The target is a putative pterin-4-alpha-carbinolamine dehydratase from Pontibacillus.

Target sequence: MSTLSQTEIKQKHEDIPQWEVKDEVEIERVYTFAQYKDGLEFVQQIGTIADEKDHHPSIRLEYKEVIVALTSHDVGGLTNRDFDLAQRFDEVYENRK

Starting antibody Fv, with its heavy chain (HC) and light chain (LC) each numbered sequentially: VH: EVTLKESGPALVKPTQTLTLTCTFSGFSLSTSMVGVGWIRQPPGKALEWLANINYNDINKYNPSLKNRLTISKDTSKNQVVLTMTNMDPVDTATYYCARVSVRYLNVWGQGTMVTVSS VL: DIQMTQSPSSLSASVGDRVTITCLASEDVDGRLAWYQQKPGKAPKLLIYAAFILQSGVPSRFSGSGSGTDYTLTISSLQPEDFATYYCQQGYSYPLTFGGGTKVEIK

Here is the predicted structure of the unmutated complex.
Amino acid sequence: MSTLSQTEIKQKHEDIPQWEVKDEVEIERVYTFAQYKDGLEFVQQIGTIADEKDHHPSIRLEYKEVIVALTSHDVGGLTNRDFDLAQRFDEVYENRK
Amino acid sequence: EVTLKESGPALVKPTQTLTLTCTFSGFSLSTSMVGVGWIRQPPGKALEWLANINYNDINKYNPSLKNRLTISKDTSKNQVVLTMTNMDPVDTATYYCARVSVRYLNVWGQGTMVTVSS
Amino acid sequence: DIQMTQSPSSLSASVGDRVTITCLASEDVDGRLAWYQQKPGKAPKLLIYAAFILQSGVPSRFSGSGSGTDYTLTISSLQPEDFATYYCQQGYSYPLTFGGGTKVEIK
């Protein structure tokens, strides 16, 4: 699989508008939570999805935030896998309540 | 608290147009990544998805019914309206509206029974 | 369209039994699968989304699993309040589609 073009990235970004595209090689979102343990639970849930898809984000658990970053290291940029996972993570966050 | 409630006629004659209103509270279609969907259930039968409307006005319709369905919103009133033309007795069902979070129906209204008969 | 086939269509079980309901999608739905519970005369209630995540307030005896085309809802120890019809729904592609339902009855 090859990296996505700038045009393809712009199109895929429309499905995940709260994610930031960094340097055309990484996407990142900060998820916010009322309590630390809610973020911890979110980390476990998205980790399960990542294992299922065999594609793993960088995850930083902060006091009331979880920072998630995705890239396809094997090809050195963004692929459909990154955007597909980001959408799955957004579904988890948006359905929490 | 998120709530949704369906309103509209309980009885419709064949060929008439059905108009249903979903009034919701506890969320907004203008500022979130959620939508409202309509689902129906004929008596004793399975659920059938009809249409979704999202915060960004991307409407989706069940293709088997798309020529008969129109979905719209009034964000200031927290209302979504479904219009279904050319009603037939086979369209007799309970009609639900629900909050759609991406692709899942996470809060449902109580439903309204619509009977189509002469 | 993605067709969702549930099995069984109905079952009878005793309180305390482990109940398993399956949902087969006609194509890969990538874990974008929900389970709903519907009691007679009531609206459906979301139990599980993303194949395995419990909705808030849902008892831990409910669990979901599966991937690709094959998904399972499990009730580890059936309770009297679990009498209902259960529906799966794929959220992978439009149109959103439901299984035919599984009615769970007390023996």

All structures and binding effects described here were computed, not measured.

The first design, LC Tyr49Asn/Ser56Asp, ranked far worse than the start. LC Tyr49, a framework residue, had rested against target Asn95, whereas LC Ser56 in CDR-L2 had no steady contact. The variant could not be placed reliably on the target. Loss of the aromatic ring was the likelier cause, although the paired substitutions left that open.

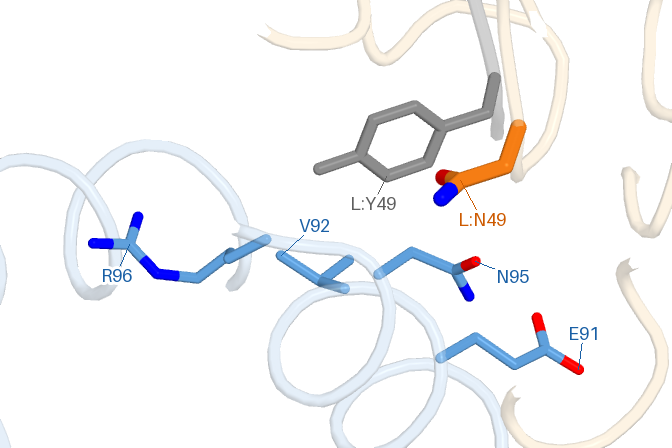
LC Tyr49Asn near target Glu91, Val92, Asn95 and Arg96, with the old side chain gray, the new one orange and target residues blue. In every panel, a dashed line is a polar contact in that particular model; the text counts only contacts that most of the models share.

With LC Arg32Lys/Phe52Tyr, predicted affinity decreased sharply. LC Arg32 in CDR-L1 had formed a salt bridge with target Glu91, hydrogen-bonded to Gln87 and lain against Arg88. LC Phe52 in CDR-L2 had covered target Thr48 and Ile49. No dependable binding mode emerged. Both substitutions look conservative, but lysine lacks arginine's flat guanidinium group and tyrosine adds a polar hydroxyl, so either could have spoiled the fit.

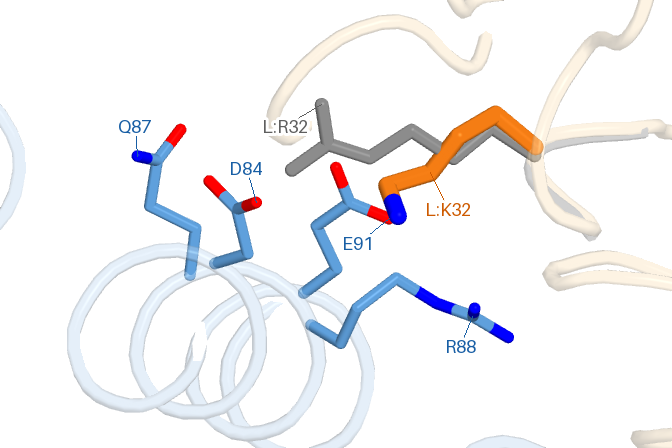
LC Arg32Lys, laid onto the earlier design's pose, with target Asp84, Gln87, Arg88 and Glu91.

HC Val102Phe left predicted binding essentially unchanged and was not kept. In CDR-H3, the valine had touched target Glu91, and the larger ring also reached Asp90 and Glu94. LC packing grew too, but HC Ser101 lost its hydrogen bond to the target Glu94 backbone, and HC Tyr104 let go of target Glu91. Gains and losses apparently cancelled.

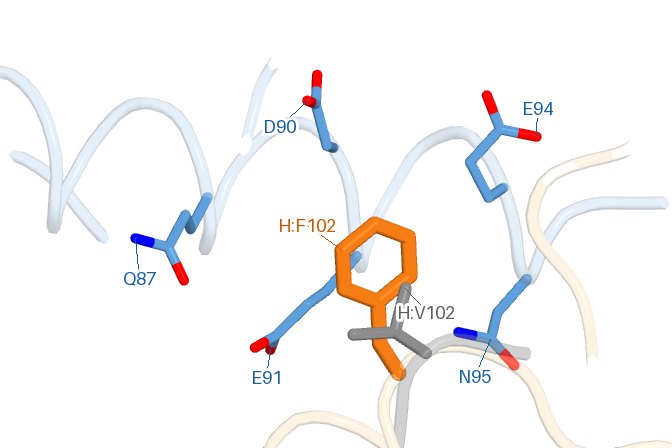
HC Val102Phe beside target Asp90, Glu91 and Glu94.

HC Ser101Val/Val102Phe scored above the start and became the best design so far. HC Val101 gave up serine's hydrogen bonds to target Asn95 and the Glu94 backbone, but packed against both residues and kept its own backbone bond to Asn95. HC Phe102 again spanned target Asp90, Glu91 and Glu94. Because phenylalanine alone had been neutral, the valine probably made the difference, at least alongside that ring. Even polar residues offer carbon surfaces for a nonpolar side chain to cover.

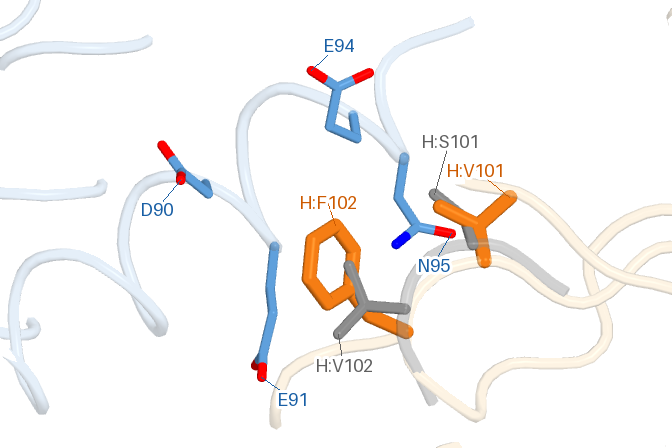
HC Ser101Val/Val102Phe with target Asp90, Glu91, Glu94 and Asn95.

HC Ile58Lys ranked about level with the best design so far and was set aside. Neither side chain at this CDR-H2 position made lasting contact with the target, so the added charge presumably had no partner.

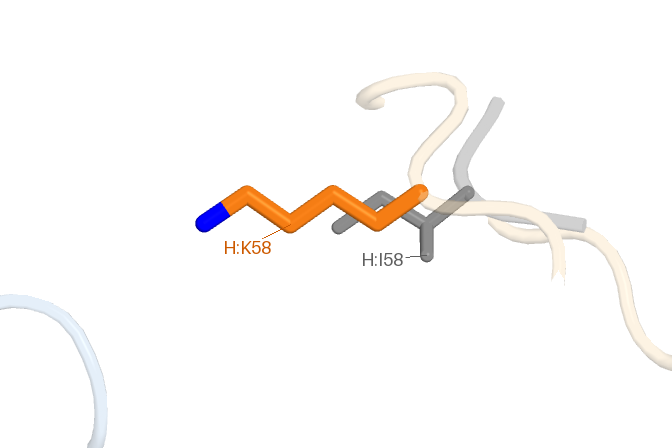
HC Ile58Lys, with no target residue close enough to be drawn.

Predicted binding was greatly reduced by HC Tyr104Arg/LC Ile53Trp. HC Tyr104 in CDR-H3 had leaned on target Asn95, and LC Ile53 in CDR-L2 on target Gln45 and Val92. The modelled complex was too uncertain to show new contacts. Replacing a ring with a charge, crowding the isoleucine's site, or both may have been responsible.

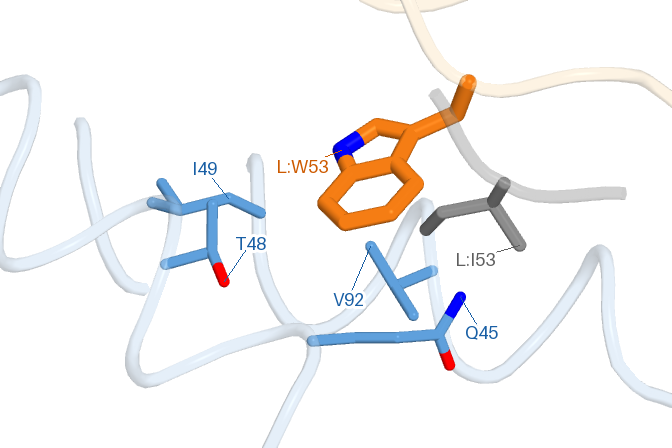
LC Ile53Trp among target Gln45, Thr48, Ile49 and Val92.

LC Ile53Val increased predicted affinity and was carried forward. Valine, shorter by a carbon, stayed against target Val92 while losing the contact with Gln45 in this model. A smaller side chain may have let neighbouring residues settle more comfortably, but its own contacts did not explain the gain.

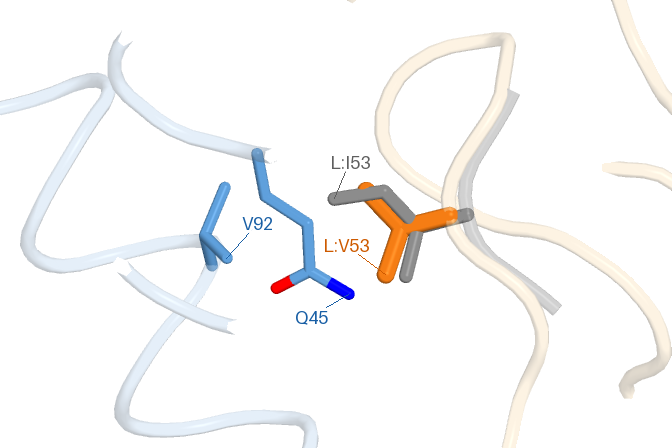
LC Ile53Val with target Gln45 and Val92.

LC Phe52Leu/Tyr94Lys scored far below the best design so far. LC Phe52 had lain across target Gln45, Thr48 and Ile49, whereas leucine touched Thr48 and Glu52. LC position 94, in CDR-L3, had no stable contact before or after. New salt bridges appeared elsewhere, but CDR-H3 lost contacts with target Glu94 and Asn95. The missing LC Phe52 ring was the more plausible cause.

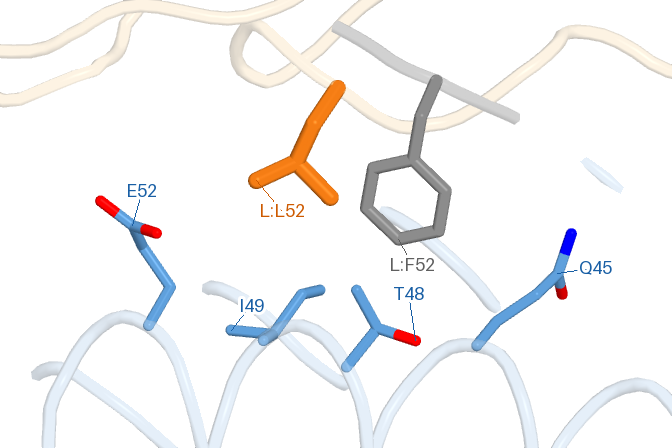
LC Phe52Leu facing target Gln45, Thr48, Ile49 and Glu52.

On its own, LC Tyr49Asn was markedly inferior by the score. In the best design so far, the tyrosine hydrogen-bonded to the backbone of target Val92 and Arg96 and packed against Val92 and Asn95. Asparagine retained only the Asn95 contact. It can also form hydrogen bonds, but was probably too short to reach the same partners. Framework residues can therefore matter as much as loops.

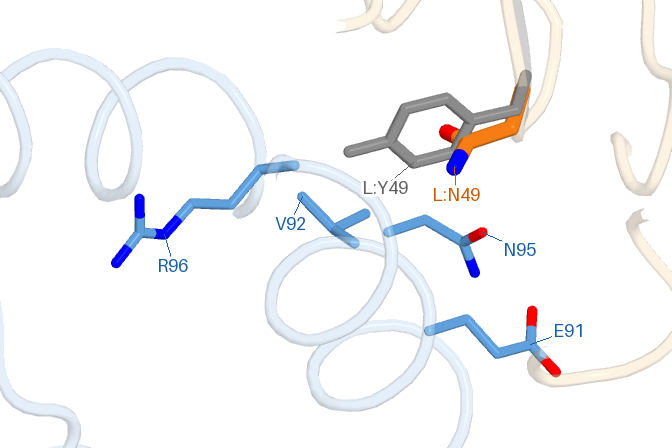
LC Tyr49Asn alongside target Glu91, Val92, Asn95 and Arg96.

HC Met33Gly/Leu105Ile ranked better, and both substitutions joined the best design so far. HC Met33 in CDR-H1 had touched target Pro17, a contact that glycine gave up. HC position 105 in CDR-H3 had no steady target contact with either side chain. The contacts did not account for the improvement, and neither substitution could be credited alone.

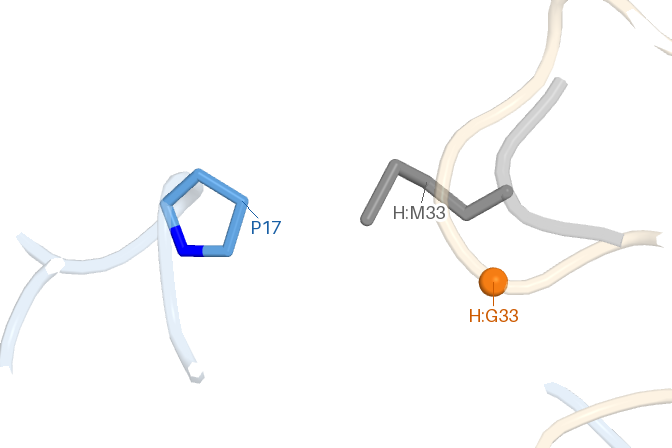
HC Met33Gly near target Pro17.

LC Tyr49Leu/Val53Trp brought a large decrease in predicted affinity, and the model found no convincing pose. Leucine could not supply the hydrogen bonds from LC Tyr49 to the backbone of target Val92 and Arg96. Tryptophan added considerable bulk where LC Val53 by now met both target Gln45 and Val92. Either might have been enough to disrupt this patch.

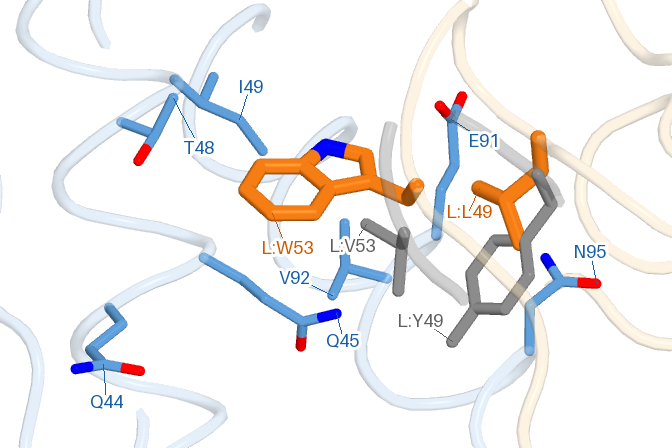
LC Tyr49Leu/Val53Trp with target Gln45, Thr48, Ile49, Val92 and Asn95.

HC Phe102Thr scored below the best design so far. The ring had covered target Glu91 and Glu94, while threonine kept Glu91 and hydrogen-bonded to Asn95. Meanwhile, HC Val101 and Asn106 lost their hydrogen bonds to target Asn95, and HC Tyr104 traded its packing there for a bond to target Glu91. The new polar contacts seem to have displaced a more favorable network.

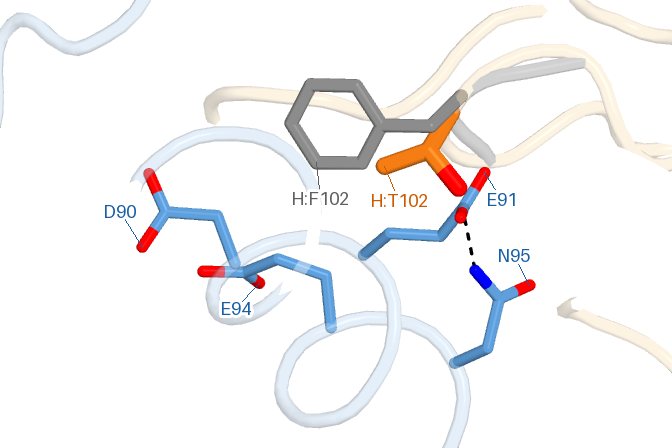
HC Phe102Thr beside target Asp90, Glu91, Glu94 and Asn95.

For HC Arg99Ser/Phe102Arg, predicted binding was severely reduced. HC Arg99 in CDR-H3 had hydrogen-bonded to the backbone of target Lys97, probably beyond serine's reach. An arginine replacing HC Phe102 might seem suited to target Glu91 and Glu94, but no trustworthy complex emerged to support that pairing. The effects of the two substitutions could not be separated.

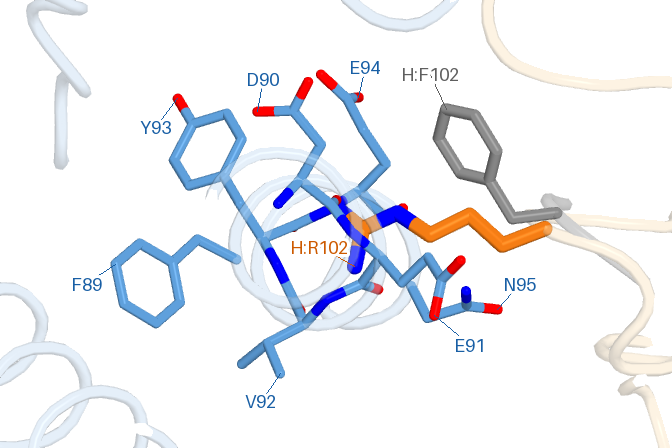
HC Phe102Arg, overlaid on the earlier design's pose, near target Asp90, Glu91, Glu94 and Asn95.

HC Asn106Ser/LC Asp30Gln ranked much worse. HC Asn106 in CDR-H3 had hydrogen-bonded to target Asn95, which serine only grazed. LC Asp30 in CDR-L1 had formed salt bridges with target Lys53 and Arg88. Neutral glutamine hydrogen-bonded to Lys53 and kept the backbone bond to Arg88, but lost the charge pairing. HC Val101 and Tyr104 also lost interactions with target Asn95, so both sites may have contributed.

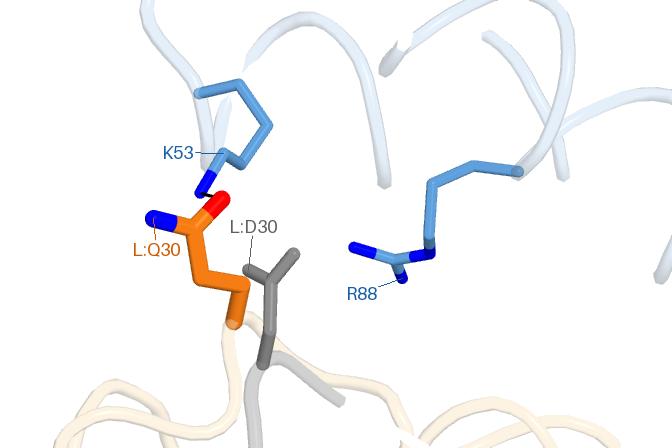
LC Asp30Gln with target Lys53 and Arg88.

HC Tyr104Thr/LC Arg32Asn was inferior by the score. HC Thr104 hydrogen-bonded to target Glu91, whereas tyrosine had packed against Asn95. LC Asn32 replaced a close approach of like charges with a hydrogen bond to target Arg88, but forfeited the salt bridge to Glu91. The antibody shifted, gaining HC contacts with target Asp15 and Pro17 that apparently did not make up for the losses.

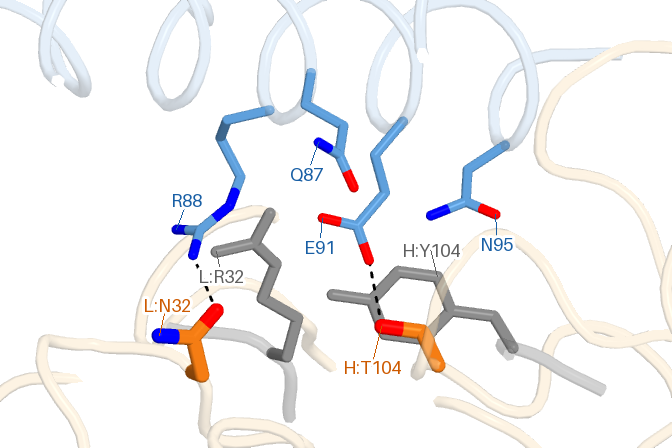
HC Tyr104Thr/LC Arg32Asn with target Gln87, Arg88, Glu91 and Asn95.

Predicted affinity decreased steeply with LC Phe52Ser. Once the ring lying over target Gln45, Thr48 and Ile49 gave way to a small polar side chain, the antibody had no well-defined placement. This single substitution suggested that broad hydrophobic coverage of that helix anchored the interface.

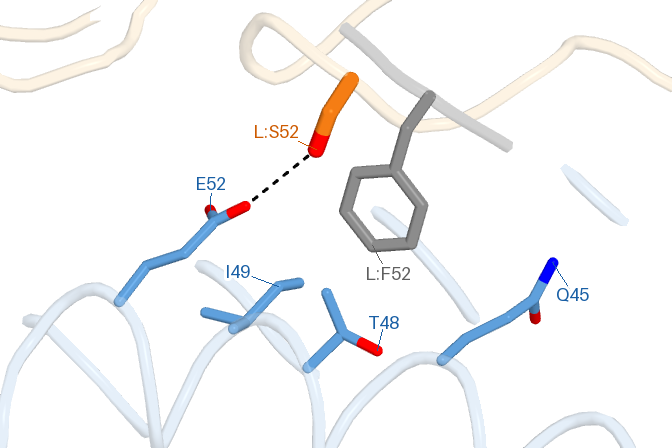
LC Phe52Ser opposite target Gln45, Thr48, Ile49 and Glu52.

HC Tyr104Ser scored far below the best design so far. Like threonine, serine exchanged packing against target Asn95 for a hydrogen bond to Glu91, and the antibody moved. HC Val101 lost its backbone bond to target Asn95, and LC Arg32 its salt bridge to target Glu91. The tyrosine's bulk probably helped hold these residues in register.

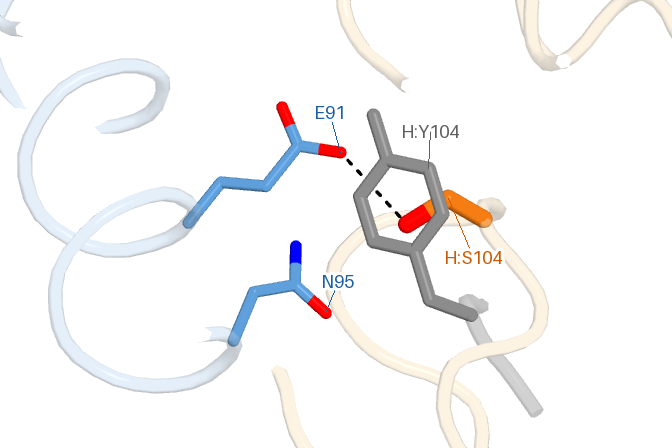
HC Tyr104Ser with target Glu91 and Asn95.

HC Phe102Val/LC Phe52Ser ranked far worse. It removed the HC ring from target Glu91 and Glu94 and the LC ring from target Gln45, Thr48 and Ile49, leaving the binding mode unresolved. Since LC Phe52Ser alone had a similar effect, this design said little about the return to valine.

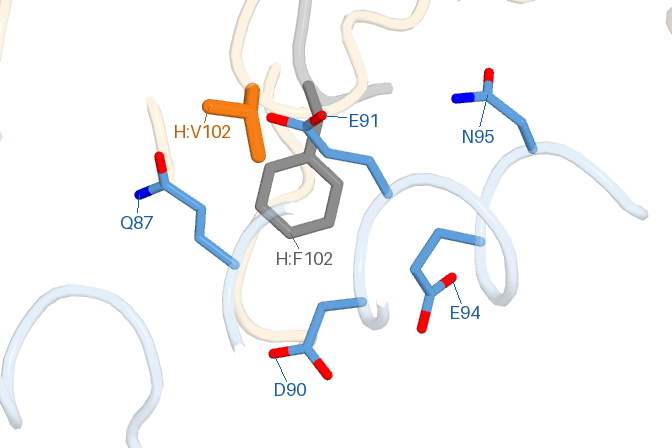
HC Phe102Val near target Asp90, Glu91, Glu94 and Asn95.

The best design overall combined HC Met33Gly/Ser101Val/Val102Phe/Leu105Ile with LC Ile53Val. It ranked far better than the start, and its interface was predicted with confidence.

Final sequence: VH: EVTLKESGPALVKPTQTLTLTCTFSGFSLSTSGVGVGWIRQPPGKALEWLANINYNDINKYNPSLKNRLTISKDTSKNQVVLTMTNMDPVDTATYYCARVVFRYINVWGQGTMVTVSS VL: DIQMTQSPSSLSASVGDRVTITCLASEDVDGRLAWYQQKPGKAPKLLIYAAFVLQSGVPSRFSGSGSGTDYTLTISSLQPEDFATYYCQQGYSYPLTFGGGTKVEIK

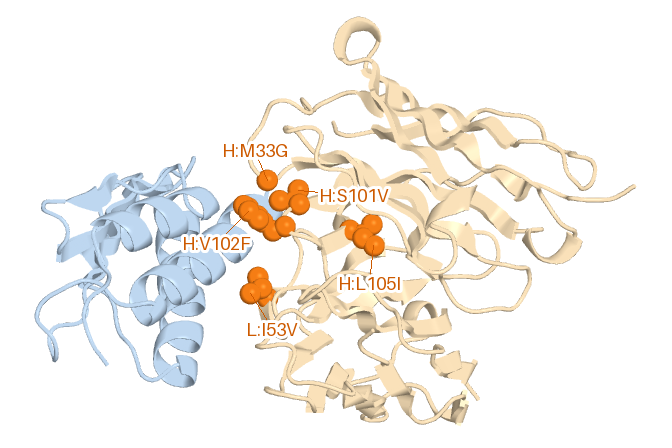
The whole final complex, with the target pale blue, the binder pale orange and side chains that differ from the start as orange spheres.

Against this target, the predictions favor a binder that surrounds the helical stretch from Arg88 to Asn95. Target Asn95 is the hub, calling for compact nonpolar valine at HC 101, aromatic tyrosines at HC 104 and LC 49, and a hydrogen-bonding asparagine at HC 106. LC Tyr49 and HC Arg99 supply the reach to bond with the target's backbone. At HC 102, nonpolar packing against target Glu91 is preferred, with phenylalanine and valine about equal in the starting background. The target patch of Gln45, Thr48 and Ile49 favors phenylalanine at LC 52, with a small hydrophobic valine beside it at LC 53. Charges are best kept where they pair, LC Asp30 with target Lys53 and Arg88, and LC Arg32 with target Glu91, although neither was changed in isolation.

The predictions most clearly disfavor small polar replacements for the rings at LC 49, LC 52, HC 102 and HC 104, even when a new hydrogen bond forms. Tryptophan at LC 53 and arginine at HC 102 or 104 also look best avoided, though that evidence comes only from paired substitutions.